The target is general stress protein CsbD from Ohtaekwangia koreensis.

Target sequence: MLNNQESESKSLPKTWVDQKANLRKKFTVLRDPDLNYEESEKTEMISKLQAKLGLSDERLLSIMEGR

Starting nanobody, numbered sequentially along the chain: QVQLVESGGGLVQAGGSLRLSCAASGRTALILVMAWFRQAPGKEREFVAAVTRDGRTKYADSVKGRFTISRDNAKNTVFLQMNSLKPEDTAVYYCAAAIILPEGYGPEYFDYWGQGTQVTVSS

Co-folded model of the target and the binder:
């Protein structure tokens, strides 16, 4: 009951879990280590992901939001 | 890569109001959440309020109904309107930003921090 039910299906992603799912849908080459920031800082992981996929900040944001 | 600068702190009487501002500069396109935290002397830094890029908000129970967070995405600025201030609101207020949607609102989920601005509420 405490959780965010109205924003789940047709709205913006709620957490990194949702954003990761959107990235995997678009880029089937991604594996868990590409998206795991426990082994590196979050900003470092994002920079490596953008370099691997050739993504600008705005493209990355768009994809993470399901676009 | 991102710098956050707070302003608007000061001394105010109980029952009064203050409006805090935090301007983000640098690589701001991926800032998905901006938030305010506060830290009183001898206490741990605590969450106050957050707003997502698309305008969703979250508030700590202790400030609901008194504080309003908002953001201007074009200016990369977040605001905290603080009304009905109490002495227990006295703290250094920190602006914070996250580059992915956080799984929670603890300090560990935020990537960039400002230097803080002092708010003092006298009785």
């Amino acid at each position: 009951m405490l959780n965010n039910q109205e924003s789940e299906s047709k709205s913006l992603p709620k957490t990194w879990v949702d954003q990761k799912a959107n990235l995997r849908k678009k880029f089937t080459v991604l594996r868990d280590p590409d998206l795991n920031y426990e082994e590196s800082e979050k900003t470092e992981m994002i920079s490596k992901l953008q370099a691997k996929l050739g993504l600008s900040d705005e493209r990355l944001l768009s994809i993470m939001e399901g676009r | 890569q991102v710098q956050l600068v707070e302003s608007g702190g000061g001394l105010v009487q109980a029952g009064g109001s203050l409006r805090l501002s935090c301007a983000a500069s640098g690589r701001t396109a991926l800032i998905l959440v901006m938030a305010w935290f506060r830290q009183a002397p001898g206490k741990e830094r605590e969450f106050v309020a957050a707003v997502t890029r698309d305008g969703r908000t979250k508030y700590a129970d202790s400030v609901k109904g008194r504080f309003t967070i908002s953001r201007d995405n074009a200016k990369n600025t977040v605001f905290l309107q603080m009304n009905s201030l109490k002495p227990e609101d006295t703290a250094v207020y920190y602006c914070a930003a996250a580059i992915i949607l956080p799984e929670g609102y603890g300090p560990e989920y935020f990537d960039y921090w400002g230097q803080g601005t002092q708010v003092t509420v006298s009785s």

All structures are computer models, and the effects on binding are predicted from them rather than measured.

The first candidate changes I to F at position 100 in the binder's CDR3, where isoleucine rests against target W16, Y37, K42 and I46. Predicted affinity falls. No reliable binding pose emerges, possibly because the rigid ring is too bulky for this site.

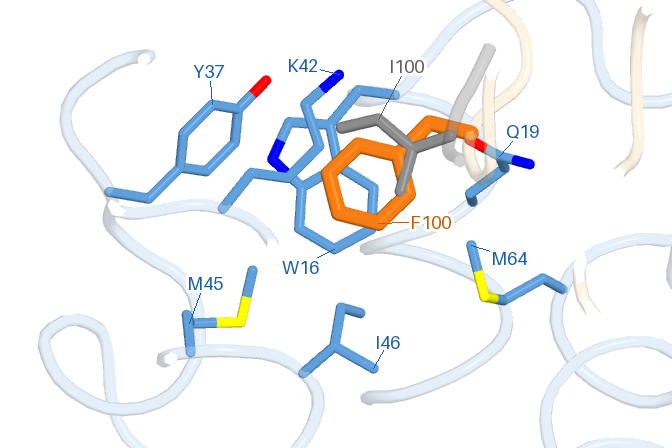
I to F at position 100, with the old side chain gray, the new one orange and target residues, including W16, Y37 and I46, blue. Each close-up shows one of several predicted models, with close polar atoms joined by dashes; the discussion ignores those that don't recur across predictions.

The next candidate combines I to N at position 99 with D to A at position 111. Binder I99 contacts target K42, T43 and I46, while binder D111 forms a salt bridge with that lysine. The pair ranks lower and cannot be placed with confidence. Loss of nonpolar packing, charge pairing or both may be responsible.

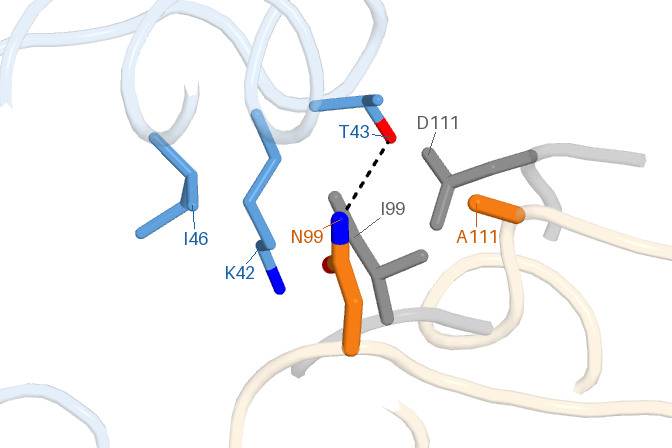
I to N at position 99 and D to A at position 111, beside target K42, T43 and I46.

Three edits follow together: L to R at position 32, D to L at position 54 and P to T at position 102. The original residues respectively touch target L61, touch L12, and graze K14 and T15. This candidate is predicted to bind more weakly. Its pose is uncertain, and no single edit can be blamed.

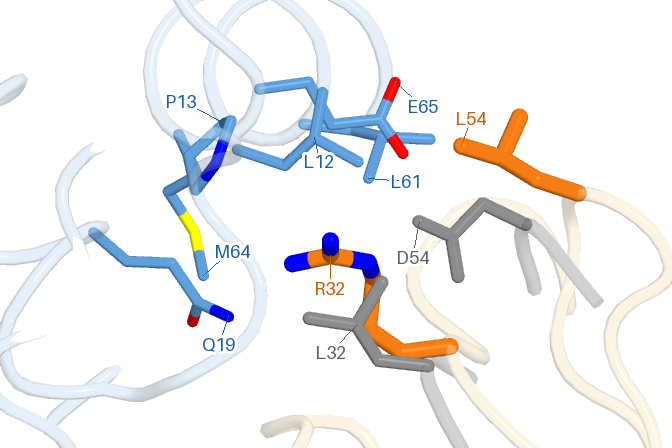
L to R at position 32 and D to L at position 54, near target L12, Q19, L61 and E65.

In CDR2, R to V at position 56 replaces an arginine that only brushes target L12, P13 and K14. The ranking is about the same, and the parent sequence is kept. Valine makes no consistent contact. Binder D54 leaves target L12 and approaches the like-charged E65, and binder L101 loses its backbone hydrogen bond to target W16. These shifts do not explain the level result.

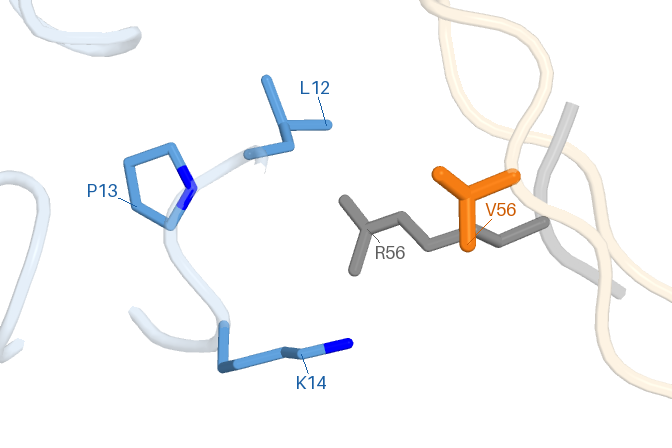
R to V at position 56, with target L12, P13 and K14.

L to I at position 101 alters a residue that lies along target P13, K14, T15 and Q19 and hydrogen-bonds through its backbone to W16 and Q19. Predicted affinity holds roughly steady, and the edit is not adopted. Contact with target P13 disappears, as does that between binder I100 and target I46, but the backbone bonds survive, which may explain the tolerance.

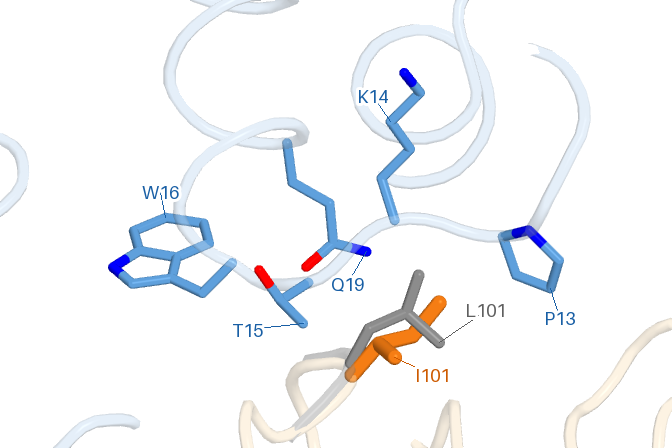
L to I at position 101, alongside target P13 through W16 and Q19.

I to L at position 100 moves the branch point of the side chain facing target W16, Y37, K42 and I46. The candidate ranks higher and becomes the parent sequence. Leucine keeps those partners and also reaches target M64, although binder R27 and I99 lose packing against target D57 and I46, respectively. Its shape probably suits this largely nonpolar site better than that of isoleucine or phenylalanine.

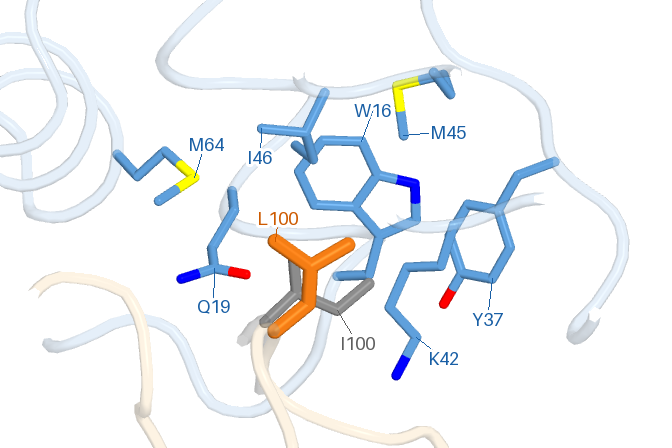
I to L at position 100, among target W16, Y37, K42, I46 and M64.

In CDR1, L to D at position 30 replaces a leucine lying against target D57, L60 and L61. Predicted affinity falls sharply, and no dependable pose is found. A carboxylate here would likely be costly to bury against leucines and be repelled by target D57.

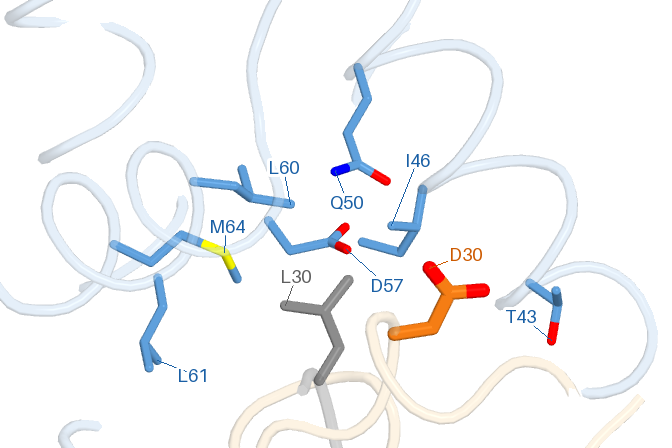
L to D at position 30, facing target D57, L60 and L61.

Another candidate pairs L to Q at position 32 with D to Y at position 54. In the parent sequence, the leucine contacts target L61 and the aspartate scarcely reaches target L12. Together the edits are predicted to boost binding, and both are carried forward. Glutamine hydrogen-bonds to target Q19, while tyrosine lies against target L12 and E65 and hydrogen-bonds to the latter. Binder I99 regains target I46, and binder L100 loses target M64. Either new residue could account for the gain.

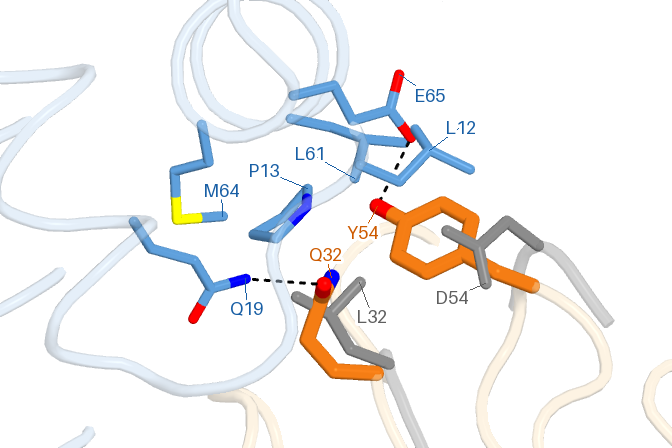
D to Y at position 54 and L to Q at position 32, with target L12, Q19, L61 and E65.

Next come Y to V at position 54, L to I at position 100 and Y to D at position 109. Binder Y54 engages target L12 and E65, and binder L100 occupies the site around target W16. Binder Y109 touches target E39 and bonds through its backbone to target K42. The set is expected to hurt binding. Valine only skims its neighbors, isoleucine misses target I46, and aspartate retains just the backbone bond, so reduced packing at any of these sites may contribute.

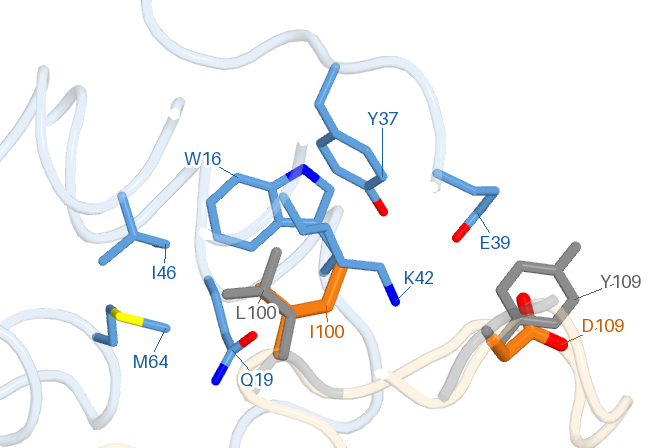
L to I at position 100 and Y to D at position 109, near target W16, E39, K42 and I46.

R to Y at position 27 replaces a CDR1 arginine that hydrogen-bonds to target Q50 and forms a salt bridge with target D57. This candidate ranks lower. Tyrosine touches and hydrogen-bonds to the aspartate, but apparently cannot make up for the lost charge pair and bond to the glutamine.

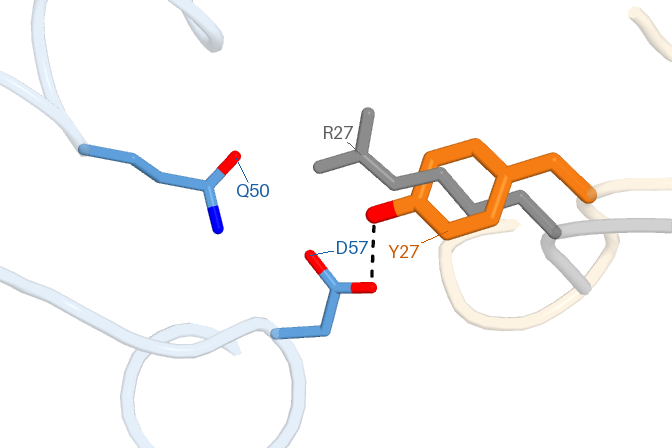
R to Y at position 27, beside target Q50 and D57.

Y to K at position 54 exchanges the tyrosine that contacts target L12 and hydrogen-bonds to target E65. The edit is predicted to diminish binding. Lysine still touches the leucine and forms a salt bridge with the glutamate, suggesting that charge pairing is worth less here than a broad ring with a hydroxyl group.

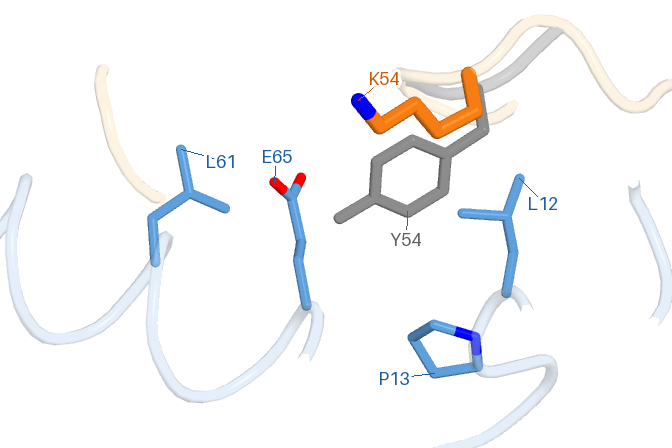
Y to K at position 54, near target L12, P13 and E65.

Y to N at position 109 replaces the ring resting on target E39. Predicted affinity is essentially unchanged, so the parent sequence stays. Asparagine hydrogen-bonds to that glutamate and preserves the backbone bond to target K42, which suggests that a ring is dispensable here.

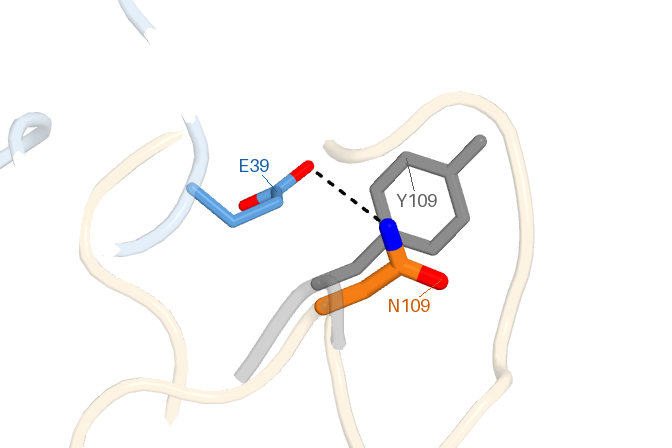
Y to N at position 109, next to target E39.

A CDR3 candidate combines I to M at position 99, Y to I at position 109 and D to E at position 111. Beforehand, the isoleucine contacts target K42, T43 and I46, the tyrosine contacts target E39, and the aspartate touches target T43 and pairs with K42. Predicted affinity rises, and all three edits enter the parent sequence. Methionine packs only against target I46, the new isoleucine preserves the tyrosine's interactions, and glutamate keeps the salt bridge but leaves target T43. With no new partners, the contacts do not explain the gain or single out an edit.

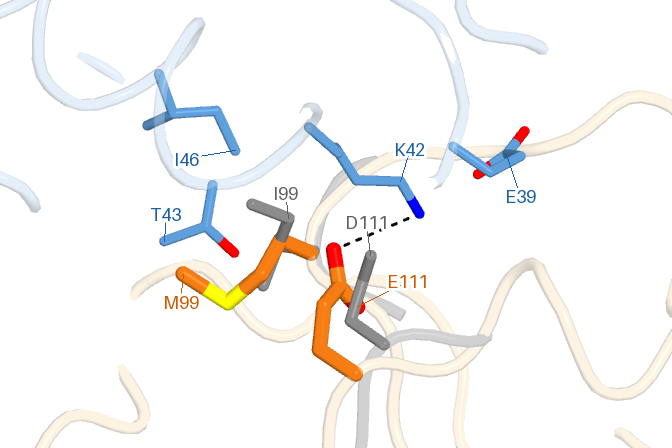
I to M at position 99 and D to E at position 111, with target E39, K42, T43 and I46.

On this parent sequence, R to Y at position 27 again replaces the arginine bonded to target Q50 and D57. The candidate is predicted to bind much more weakly. It has no trustworthy pose, consistent with the arginine helping to anchor CDR1.

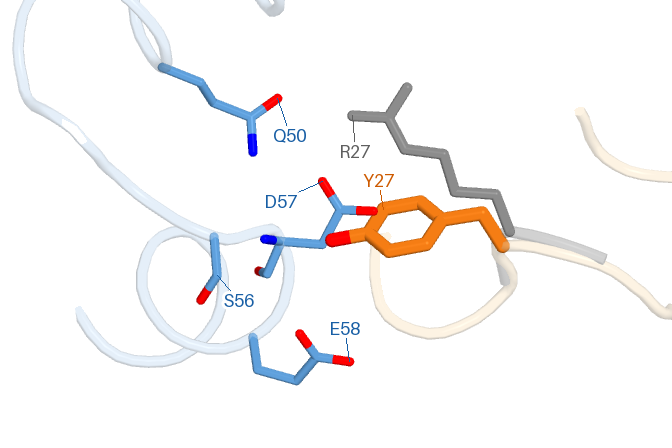
R to Y at position 27, overlaid on the parent's pose near target Q50 and D57.

R to Y at position 27 is then joined by two reversions, M to I at position 99 and E to D at position 111. The outgoing arginine engages target Q50 and D57, the methionine target I46, and the glutamate target K42. The combination ranks far lower. The restored residues recover their earlier contacts, but tyrosine hardly reaches target D57. Losing the arginine could suffice to explain the drop, as it is very costly on its own in this parent sequence.

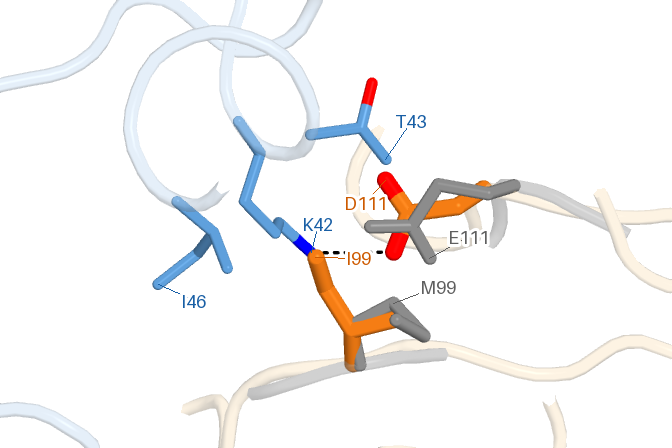
E to D at position 111 and M to I at position 99, beside target K42, T43 and I46.

A further candidate carries R to F at position 27, L to V at position 100 and L to F at position 101. The arginine bonds to target Q50 and D57, the first leucine sits against target W16, Y37, K42 and I46, and the second follows the target's P13 to T15 loop. Predicted affinity falls steeply, and the pose is unresolved. A lost salt bridge, an underfilled site and crowding at the loop are all plausible, but cannot be separated.

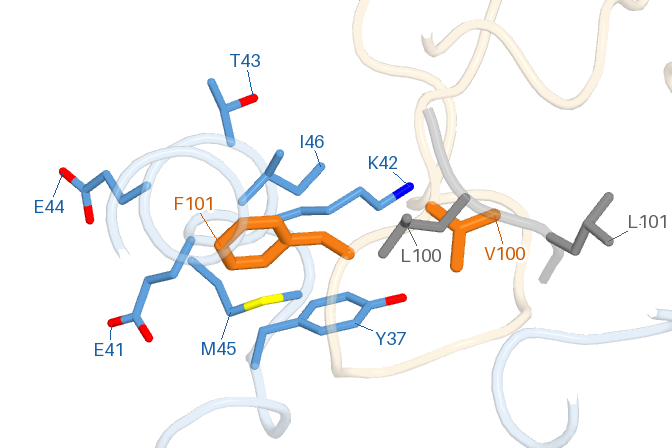
L to V at position 100 and L to F at position 101, overlaid on the parent's pose with target Y37, K42 and I46.

The best design ranks far higher than the starting nanobody, and its modelled interface is moderately confident. It carries L to Q at position 32, D to Y at position 54, I to M at position 99, I to L at position 100, Y to I at position 109 and D to E at position 111.

Final sequence: QVQLVESGGGLVQAGGSLRLSCAASGRTALIQVMAWFRQAPGKEREFVAAVTRYGRTKYADSVKGRFTISRDNAKNTVFLQMNSLKPEDTAVYYCAAAMLLPEGYGPEIFEYWGQGTQVTVSS

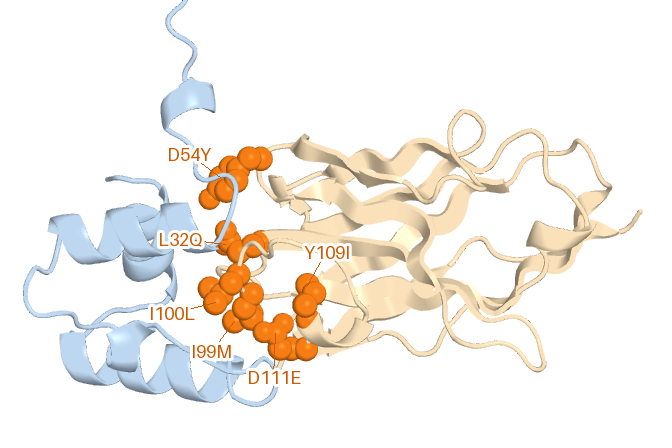
The final complex, with the target pale blue, the binder pale orange and side chains that differ from the start as orange spheres.

The predictions favor a binder with aliphatic packing flanked by specific polar contacts. In CDR1, they favor arginine at position 27 for target Q50 and D57, and leucine at position 30 for target L60 and L61. Glutamine at position 32 and tyrosine at position 54 are favored as a pair, hydrogen-bonding to target Q19 and E65, respectively.

In CDR3, leucine is preferred at position 100, against target W16, Y37, K42 and I46. Position 101 accepts leucine or isoleucine, with its backbone bonded to target W16 and Q19. A nonpolar residue at position 99 and an acidic one at position 111 appear to suit target I46 and K42, though only combined edits support this. Positions 56 and 109 seem more permissive. The predictions argue against an aromatic residue at position 27, an acid at position 30, lysine in place of tyrosine at position 54, and phenylalanine at position 100.